How does a binder cover a greasy surface while also satisfying the acidic and polar groups around it? That is the problem posed by this site on a DUF4440 domain-containing protein from Bacteroidota, where leucines, methionines and phenylalanines lie alongside carboxylates, hydroxyls and amides.

The target sequence is: MSSIILNEQKILDIENQLREAMQKSDVGILDQLLHDDLLFVLSDGEVITKEMDLETHRSGNLVLEEITSSIDSVKQIGENVVVTLSSKIKGKMLEQNFEGNFRYLRVWKMFDGQLKVIAGSCVAI

The binder is a nanobody (VHH) that starts as: QVQLVESGGGLVQAGGSLRLSCAASGFTSYIRGLAWYRQAPGKEREWVAAIITYFDIPKYADSVKGRFTISRDNAKNTVYLQMNSLKPEDTAVYYCYVLAGGDYWGQGTQVTVSA

Structure prediction before any mutation:
Amino acid sequence: MSSIILNEQKILDIENQLREAMQKSDVGILDQLLHDDLLFVLSDGEVITKEMDLETHRSGNLVLEEITSSIDSVKQIGENVVVTLSSKIKGKMLEQNFEGNFRYLRVWKMFDGQLKVIAGSCVAI
Amino acid sequence: QVQLVESGGGLVQAGGSLRLSCAASGFTSYIRGLAWYRQAPGKEREWVAAIITYFDIPKYADSVKGRFTISRDNAKNTVYLQMNSLKPEDTAVYYCYVLAGGDYWGQGTQVTVSA
Repeated sequence: MSSIILNEQKILDIENQLREAMQKSDVGILDQLLHDDLLFVLSDGEVITKEMDLETHRSGNLVLEEITSSIDSVKQIGENVVVTLSSKIKGKMLEQNFEGNFRYLRVWKMFDGQLKVIAGSCVAI
Repeated sequence: QVQLVESGGGLVQAGGSLRLSCAASGFTSYIRGLAWYRQAPGKEREWVAAIITYFDIPKYADSVKGRFTISRDNAKNTVYLQMNSLKPEDTAVYYCYVLAGGDYWGQGTQVTVSA
């Protein structure tokens, strides 16, 4: 039996990589960080897939200009890591500036030495 | 196959209210934005209100803030524009707009506000 140790710093680093990729709409990095079978529940209650999320970034229709995040909790459950965080987001869509505060939950899992998001949700706070 | 069906326009006296509806169907892509635009005679089409669906954030043009409210019914793929305290300058054709893998426009519904 091997133990898998995912320290808090590794989770902070991967969450920072995700945040930066979202800010840059870096579809290549997002593709690496998101599992192909990902399901994500958005603040409006809609469920989106990985490809739907990538297309939103690829299109340029949503621009996340600033994301300021604070991790609320990190829990390792077997090979999964559950992260909750609070984010202040400023951005642009439909040529309109927006700003909001959100709580995210993300589930990360290790696949062949790479952490990938397998599930998540976001709610307005 | 994609359809946007607007309704709720009409003639109303200044100070009155109207509620516009836009029923959206046939979309196979995630709807990333819902908006209302309007066009008065002789003027360019202008943005009125939008919902940023990814974050469920409504936004309004300055000329309508406090008077108009955009909302949606998630179960019915319908977006609404509640228009209160209407003024003659609100007279226009109002268009539903959907952003989902592309730009989709309704045919428009006339709103006429008499003095």

All structures and binding effects here are model predictions, and experiments might show something different. Residues are numbered sequentially along each chain, not by an antibody scheme. Every swap is in the nanobody, and each mutant is built from and compared with the template, the best design so far.

## Mutant 1

Q: In CDR1, Gly33 grazes target Met93 and Leu94, and Leu34 grazes Leu94. In CDR2, Tyr54 rests against target Leu42, Thr56 and Leu62 and hydrogen-bonds to Asp53. What do Gly33Asp, Leu34Tyr and Tyr54Arg do together?

A: They bring a large predicted loss, and the nanobody cannot be placed reliably. New charges beside hydrophobic residues may be costly, but no single swap can be blamed.

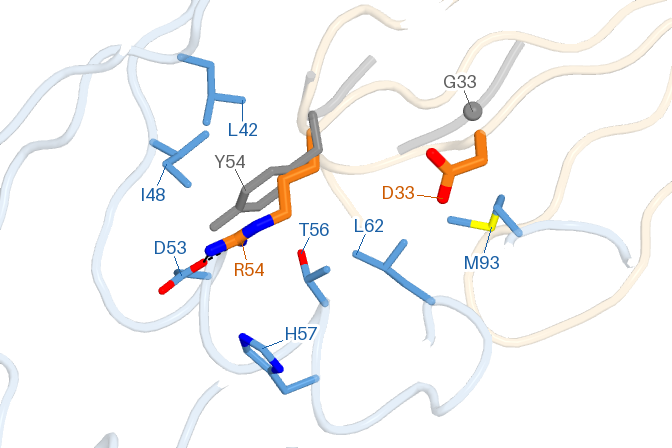
Tyr54Arg and Gly33Asp with target Leu42, Asp53 and Met93; old side chains are gray, new ones orange and target residues blue. The close-ups each come from a single predicted structure, whose polar contacts are dashed; only those that persist from model to model count as bonds in the text.

## Mutant 2

Q: Phe55 of CDR2 sits among target Leu62, Leu64, Ile89, Phe98 and Phe102. What follows from Phe55Gly?

A: This is a far poorer predicted binder, with no dependable binding position. The ring probably anchors the loop in this hydrophobic pocket, whereas glycine leaves the pocket empty and the backbone more flexible.

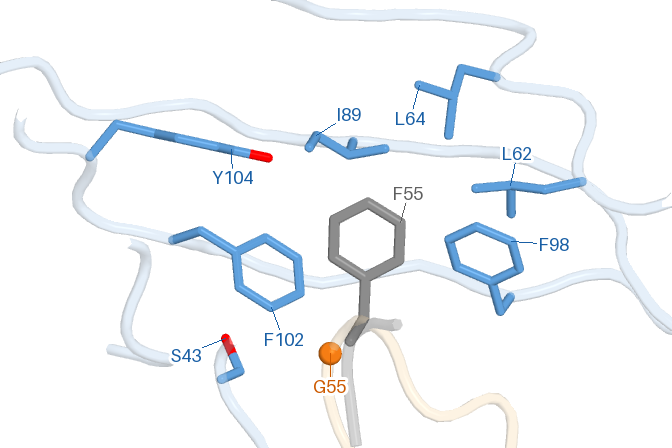
Phe55Gly, laid onto the template's pose, with target Leu62, Leu64, Ile89, Phe98 and Phe102.

## Mutant 3

Q: Gly33 and CDR3's Tyr97 both meet target Leu94, while Tyr54 bonds to target Asp53. How does the combination of Gly33Lys, Tyr54Arg and Tyr97Gln fare?

A: It is expected to be a much weaker binder, and its contacts are uncertain. Arginine could in principle pair with Asp53, but that may not repay the removal of aromatic surface.

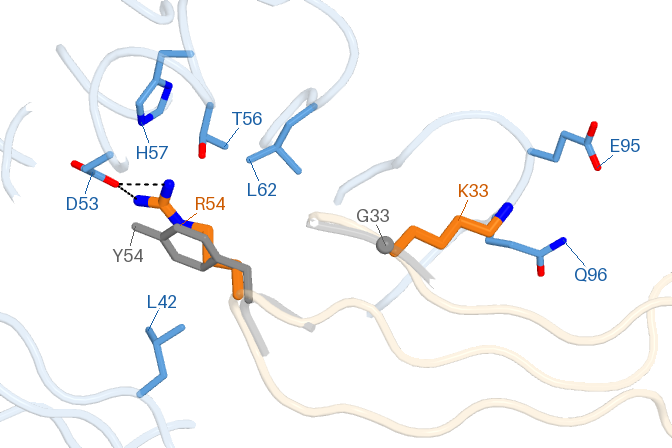
Tyr54Arg and Gly33Lys with target Asp53, Leu62, Glu95 and Gln96.

## Mutant 4

Q: Tyr30 of CDR1 lies against target Leu42, Glu46, Ile48 and Met52. Tyr54 shares Leu42, and Gly33 skims target Met93. What comes of Tyr30His, Gly33Asn and Tyr54Arg?

A: The predicted loss is large, and no trustworthy complex emerges. More polar side chains at 30 and 54 may cover the Leu42 patch poorly, though their effects are not separated.

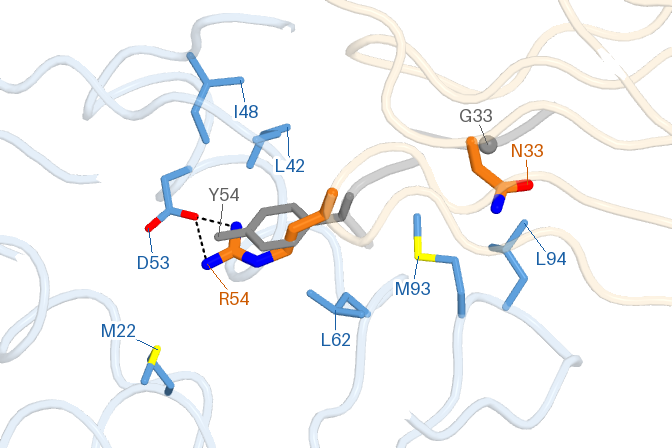
Tyr54Arg and Gly33Asn with target Leu42, Asp53, Met93 and Leu94.

## Mutant 5

Q: Within CDR2, Tyr54 bonds to target Asp53, while Phe55 and Ile57 both touch target Phe98 and Phe102. What about Tyr54Phe, Phe55His and Ile57Met?

A: A much poorer predicted binder results, its placement unresolved. Phenylalanine lacks tyrosine's hydrogen-bonding hydroxyl, and histidine brings polar nitrogens to a greasy pocket; either could contribute.

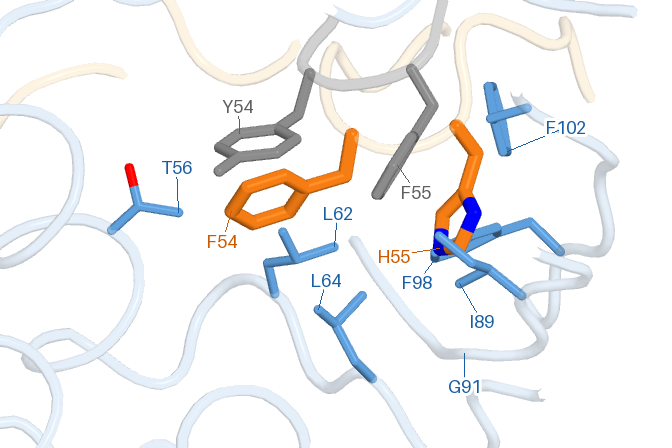
Phe55His and Tyr54Phe, laid onto the template's pose, with target Leu62, Phe98 and Phe102.

## Mutant 6

Q: Arg32 of CDR1 leans on target Thr56 and Met93. What does reversing its charge with Arg32Glu do?

A: It gives a predicted gain, and this mutant becomes the template. Glu32 still touches Met93 and now hydrogen-bonds to target Ser59 and Asn61, while the nanobody's Tyr30 trades target Glu46 for Thr56. A carboxylate probably suits this polar edge because it accepts hydrogen bonds from hydroxyls and amides.

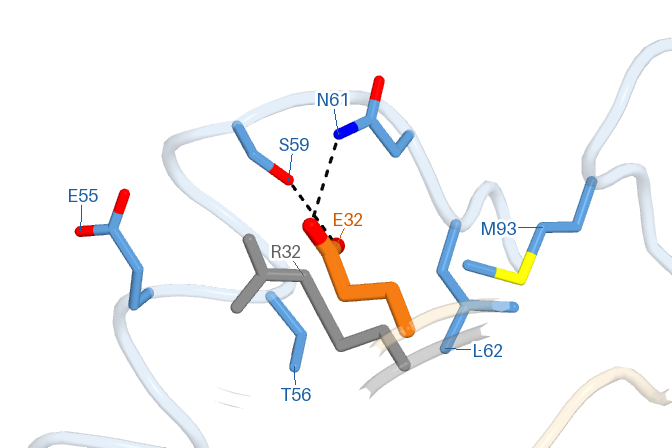
Arg32Glu with target Thr56, Ser59, Asn61 and Met93.

## Mutant 7

Q: Ile52 of CDR2 contacts target Met93 and Phe98, Tyr54 bonds to target Asp53, and Leu99 of CDR3 meets target Asn61 and Leu94. Where do Ile52Tyr, Tyr54Asp and Leu99Ala lead?

A: They lead to a large predicted loss, without a credible binding geometry. Repulsion between the new aspartate and Asp53 is plausible, as are crowding at 52 and lost contact at 99.

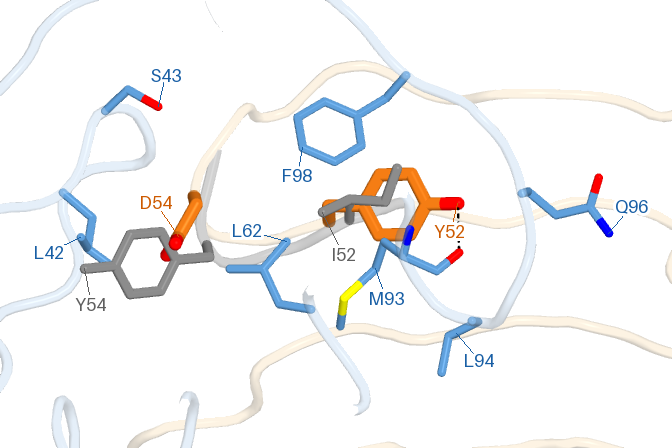
Tyr54Asp and Ile52Tyr with target Leu42, Leu62, Met93 and Phe98.

## Mutant 8

Q: Tyr30 now touches target Leu42, Ile48 and Thr56, Phe55 fills its pocket, and Leu99 meets target Leu94. What is the effect of Tyr30Ile, Phe55Met and Leu99His?

A: The mutant is expected to be a far weaker binder, and its interface is unclear. Flexible methionine may be a poor substitute for a flat ring, but the other swaps could matter too.

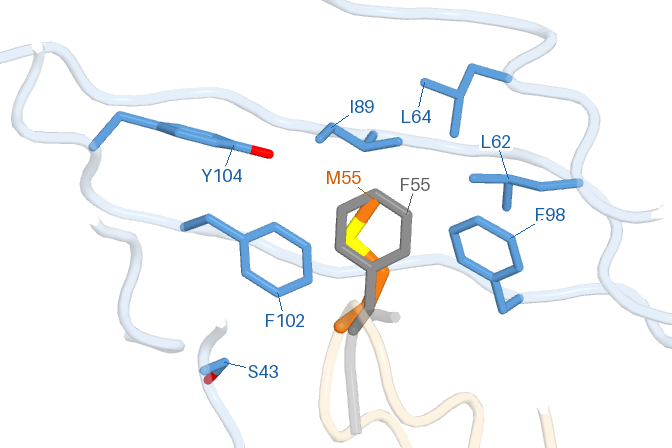
Phe55Met with target Leu62, Leu64, Ile89, Phe98 and Phe102.

## Mutant 9

Q: Tyr30 lies on target Leu42, Ile48 and Thr56, Gly33 skims target Met93 and Leu94, and Asp56 of CDR2 touches target Asp44. What do Tyr30Phe, Gly33Asn and Asp56Asn produce?

A: They produce a better predicted binder, and all three enter the template. Phe30 keeps tyrosine's partners and adds target Glu46 and Met52, Asn33 settles against Met93, and Asn56 stays beside Asp44. Elsewhere, Glu32 lets go of target Met93, and Tyr97 of target Leu94.

Neutralizing position 56 may relieve repulsion, and closer packing in CDR1 may help, but the credit cannot be assigned. Gly33Asn also appears in mutant 4, which suggests that its companions drive that loss.

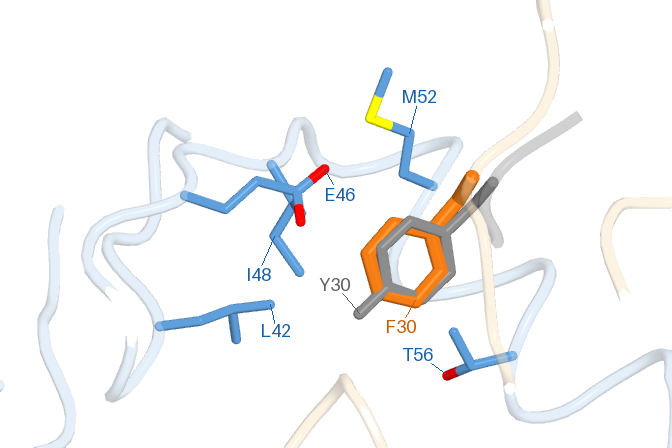
Tyr30Phe with target Leu42, Glu46, Ile48, Met52 and Thr56.

## Mutant 10

Q: Phe30 spans target Leu42, Glu46, Ile48, Met52 and Thr56. How does Phe30His compare?

A: It is a poorer predicted binder. His30 hydrogen-bonds to Glu46 and retains Ile48 and Met52, but loses Leu42 and Thr56. Broad nonpolar coverage seems worth more here than a hydrogen bond that must compete with water.

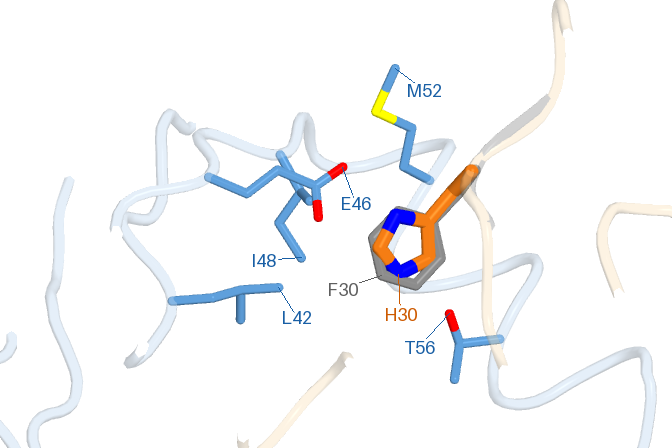
Phe30His with target Leu42, Glu46, Ile48, Met52 and Thr56.

## Mutant 11

Q: Glu32 bonds to target Ser59 and Asn61, Tyr54 bonds to target Asp53, and Asn56 adjoins target Asp44. What happens with Glu32Ile, Tyr54Arg and Asn56Asp?

A: A large predicted loss follows, leaving the orientation in doubt. The swaps remove a hydrogen-bond acceptor and a ring and put an acid back beside Asp44, any of which could hurt.

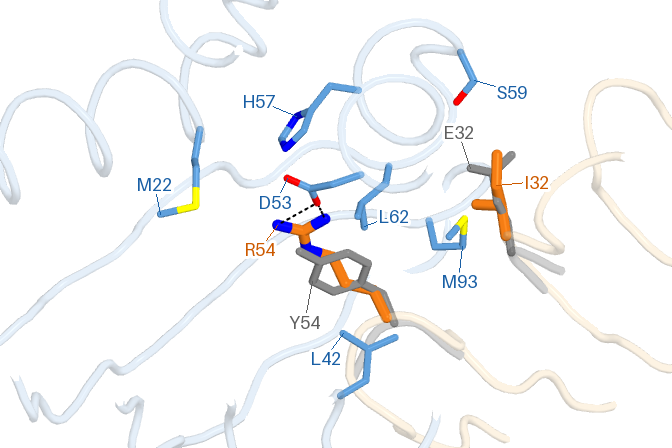
Tyr54Arg and Glu32Ile with target Leu42, Asp53, Ser59 and Met93.

## Mutant 12

Q: With Glu32 bonded to target Ser59 and Asn61, what does Glu32Arg, a return to the starting residue, do in this template?

A: The result is expected to be a much weaker binder. Arg32 bonds to Asn61 but not Ser59, and it touches target Thr56 while the nanobody's Phe30 loses that contact. The long cation probably fits this edge less well and may disturb its neighbor.

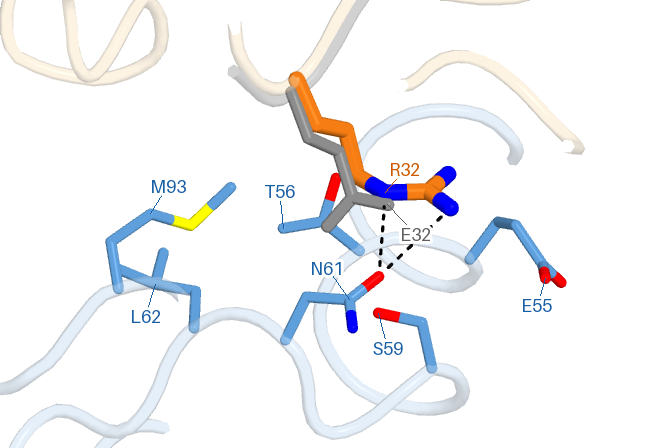
Glu32Arg with target Thr56, Ser59 and Asn61.

## Mutant 13

Q: Asn56 sits against Asp44 in a target loop. What does Asn56Ile change?

A: It makes a far poorer predicted binder. Ile56 still touches Asp44, and the nanobody's Tyr97 regains target Leu94, so the contacts do not explain the result. Possibly a branched hydrocarbon shields the carboxylate from water without offering a polar partner.

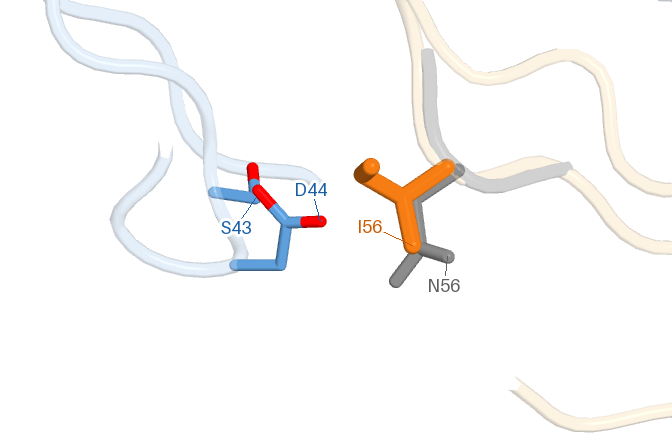
Asn56Ile with target Ser43 and Asp44.

## Mutant 14

Q: Asn33 and Ile52 share target Met93, Ile52 also reaches target Phe98, and Asn56 borders target Asp44. How do Asn33Lys, Ile52Val and Asn56Tyr fare?

A: Together they cause a large predicted loss, with no convincing arrangement of the two proteins. A charge beside Met93, a shorter side chain at 52 and bulk beside Asp44 are all possible causes.

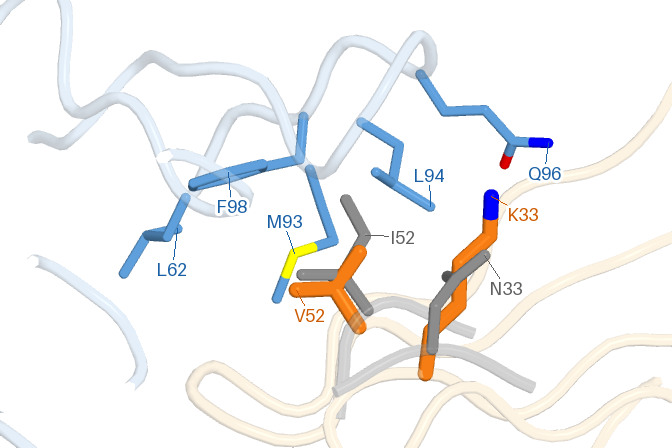
Ile52Val and Asn33Lys with target Met93, Leu94 and Phe98.

## Mutant 15

Q: Glu32 bonds to target Ser59 and Asn61, Phe55 occupies the pocket, and Leu99 touches target Asn61 and Leu94. What about Glu32Gln, Phe55Met and Leu99Met?

A: This mutant is a much poorer predicted binder, too uncertain in position to assign contacts. Each swap roughly preserves polar or nonpolar character, so exact shape or charge probably matters as well.

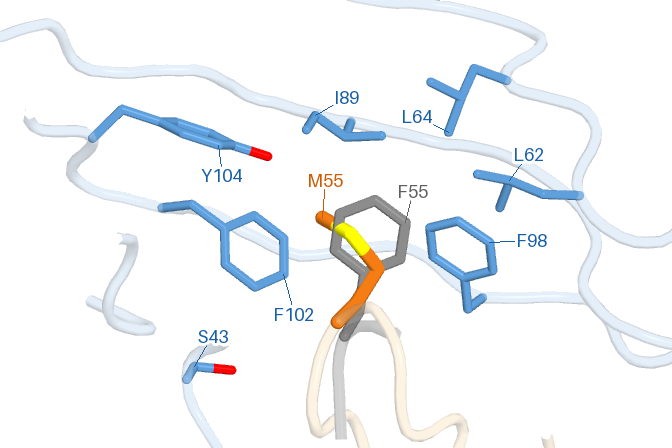
Phe55Met with target Leu62, Ile89, Phe98 and Phe102.

## Mutant 16

Q: Ala50 of CDR2 brushes target Gln96, while Phe55 and Ile57 press on target Phe98 and Phe102. What results from Ala50Asn, Phe55Met and Ile57Trp?

A: A far weaker binder is expected, and no binding mode stands out. Tryptophan may be too bulky here. Every mutant carrying Phe55Met so far loses heavily, although none isolates it.

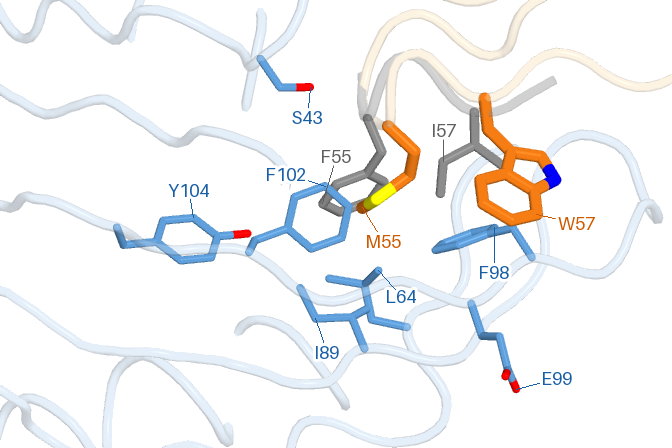
Phe55Met and Ile57Trp with target Ile89, Phe98 and Phe102.

## Mutant 17

Q: Asn56 touches target Asp44, Ile57 target Phe98 and Phe102, and Leu99 target Asn61 and Leu94. What do Asn56Ile, Ile57Leu and Leu99Tyr do?

A: The predicted loss is large. Ile56 adds target Leu42, Leu57 drops Phe102, and Tyr99 exchanges Leu94 for target Ser59. The nanobody's Lys59 and Tyr97 gain contacts, but Glu32 loses its bond to Asn61, and Tyr54 slips off target Leu42 and Thr56. The new contacts may displace more useful ones, though Asn56Ile alone already brings a large loss.

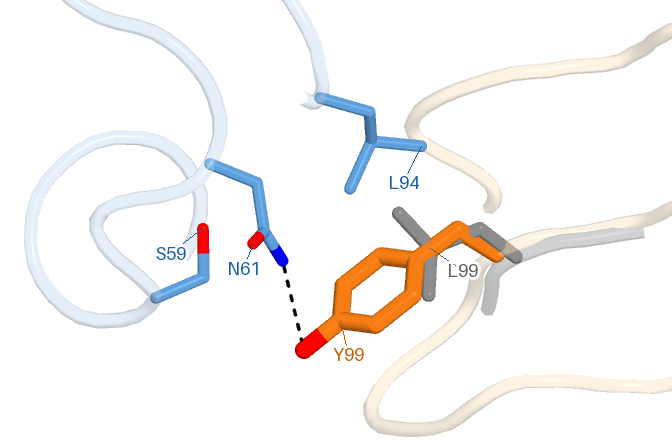
Leu99Tyr with target Ser59, Asn61 and Leu94.

## Mutant 18

Q: Ile52 nestles against target Met93 and Phe98. What does moving its branch point with Ile52Leu do?

A: It yields a much poorer predicted binder. Leu52 keeps those partners and adds target Leu62, but Phe55 loses Leu62, Phe30 loses target Glu46, and Glu32 loses its bond to target Asn61. The altered shape apparently unsettles other parts of the interface.

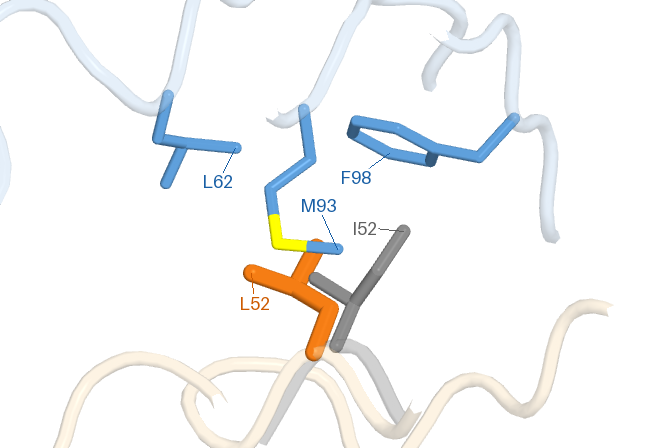
Ile52Leu with target Leu62, Met93 and Phe98.

## Mutant 19

Q: Glu32 hydrogen-bonds to target Ser59 and Asn61, with target Met93 nearby. How does Glu32Ile fare alone?

A: It is expected to be a far weaker binder. Ile32 touches Met93, but the hydrogen bonds disappear and Phe30 loses target Thr56. Nonpolar contact seems unable to replace the polar pairing here.

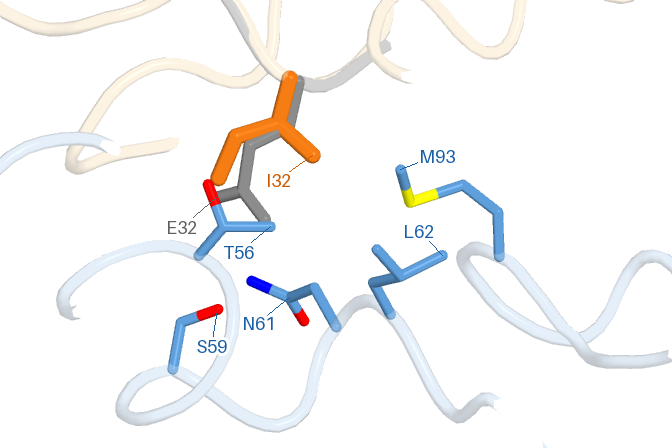
Glu32Ile with target Thr56, Ser59, Asn61 and Met93.

## What this target wants

The best design is mutant 9, a far better predicted binder than the start, though its modelled interface is only moderately certain. It carries Tyr30Phe, Arg32Glu, Gly33Asn and Asp56Asn.

Its sequence is: QVQLVESGGGLVQAGGSLRLSCAASGFTSFIENLAWYRQAPGKEREWVAAIITYFNIPKYADSVKGRFTISRDNAKNTVYLQMNSLKPEDTAVYYCYVLAGGDYWGQGTQVTVSA

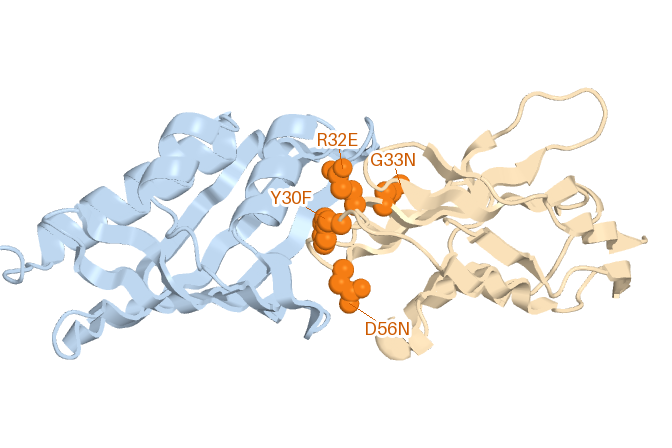
The final complex, with the target pale blue, the nanobody pale orange and side chains that differ from the start as orange spheres.

The predictions favor a closely fitted hydrophobic center. The nanobody's Phe55 fills the target pocket of Leu62, Leu64, Ile89, Phe98 and Phe102, flanked by its own Ile52 and Ile57. A nonpolar ring at 30 covers target Leu42, Ile48 and Met52. Tyr54 combines packing with a hydrogen bond to target Asp53, and every mutant replacing it fares badly, though always alongside other swaps.

Around that center, they favor matched polar groups: glutamate at 32 for target Ser59 and Asn61, and asparagine over isoleucine at 56 beside target Asp44. Asn33 is accommodated against target Met93. Framework Arg72 forms salt bridges to target Asp44 and Glu46, and Asn74 bonds to Asp44, but no mutant tests either.

The predictions argue against emptying the pocket at 55, putting histidine at 30, and using arginine or isoleucine at 32. Even leucine at 52 is disfavored, so judge each new contact by what it costs the neighboring ones.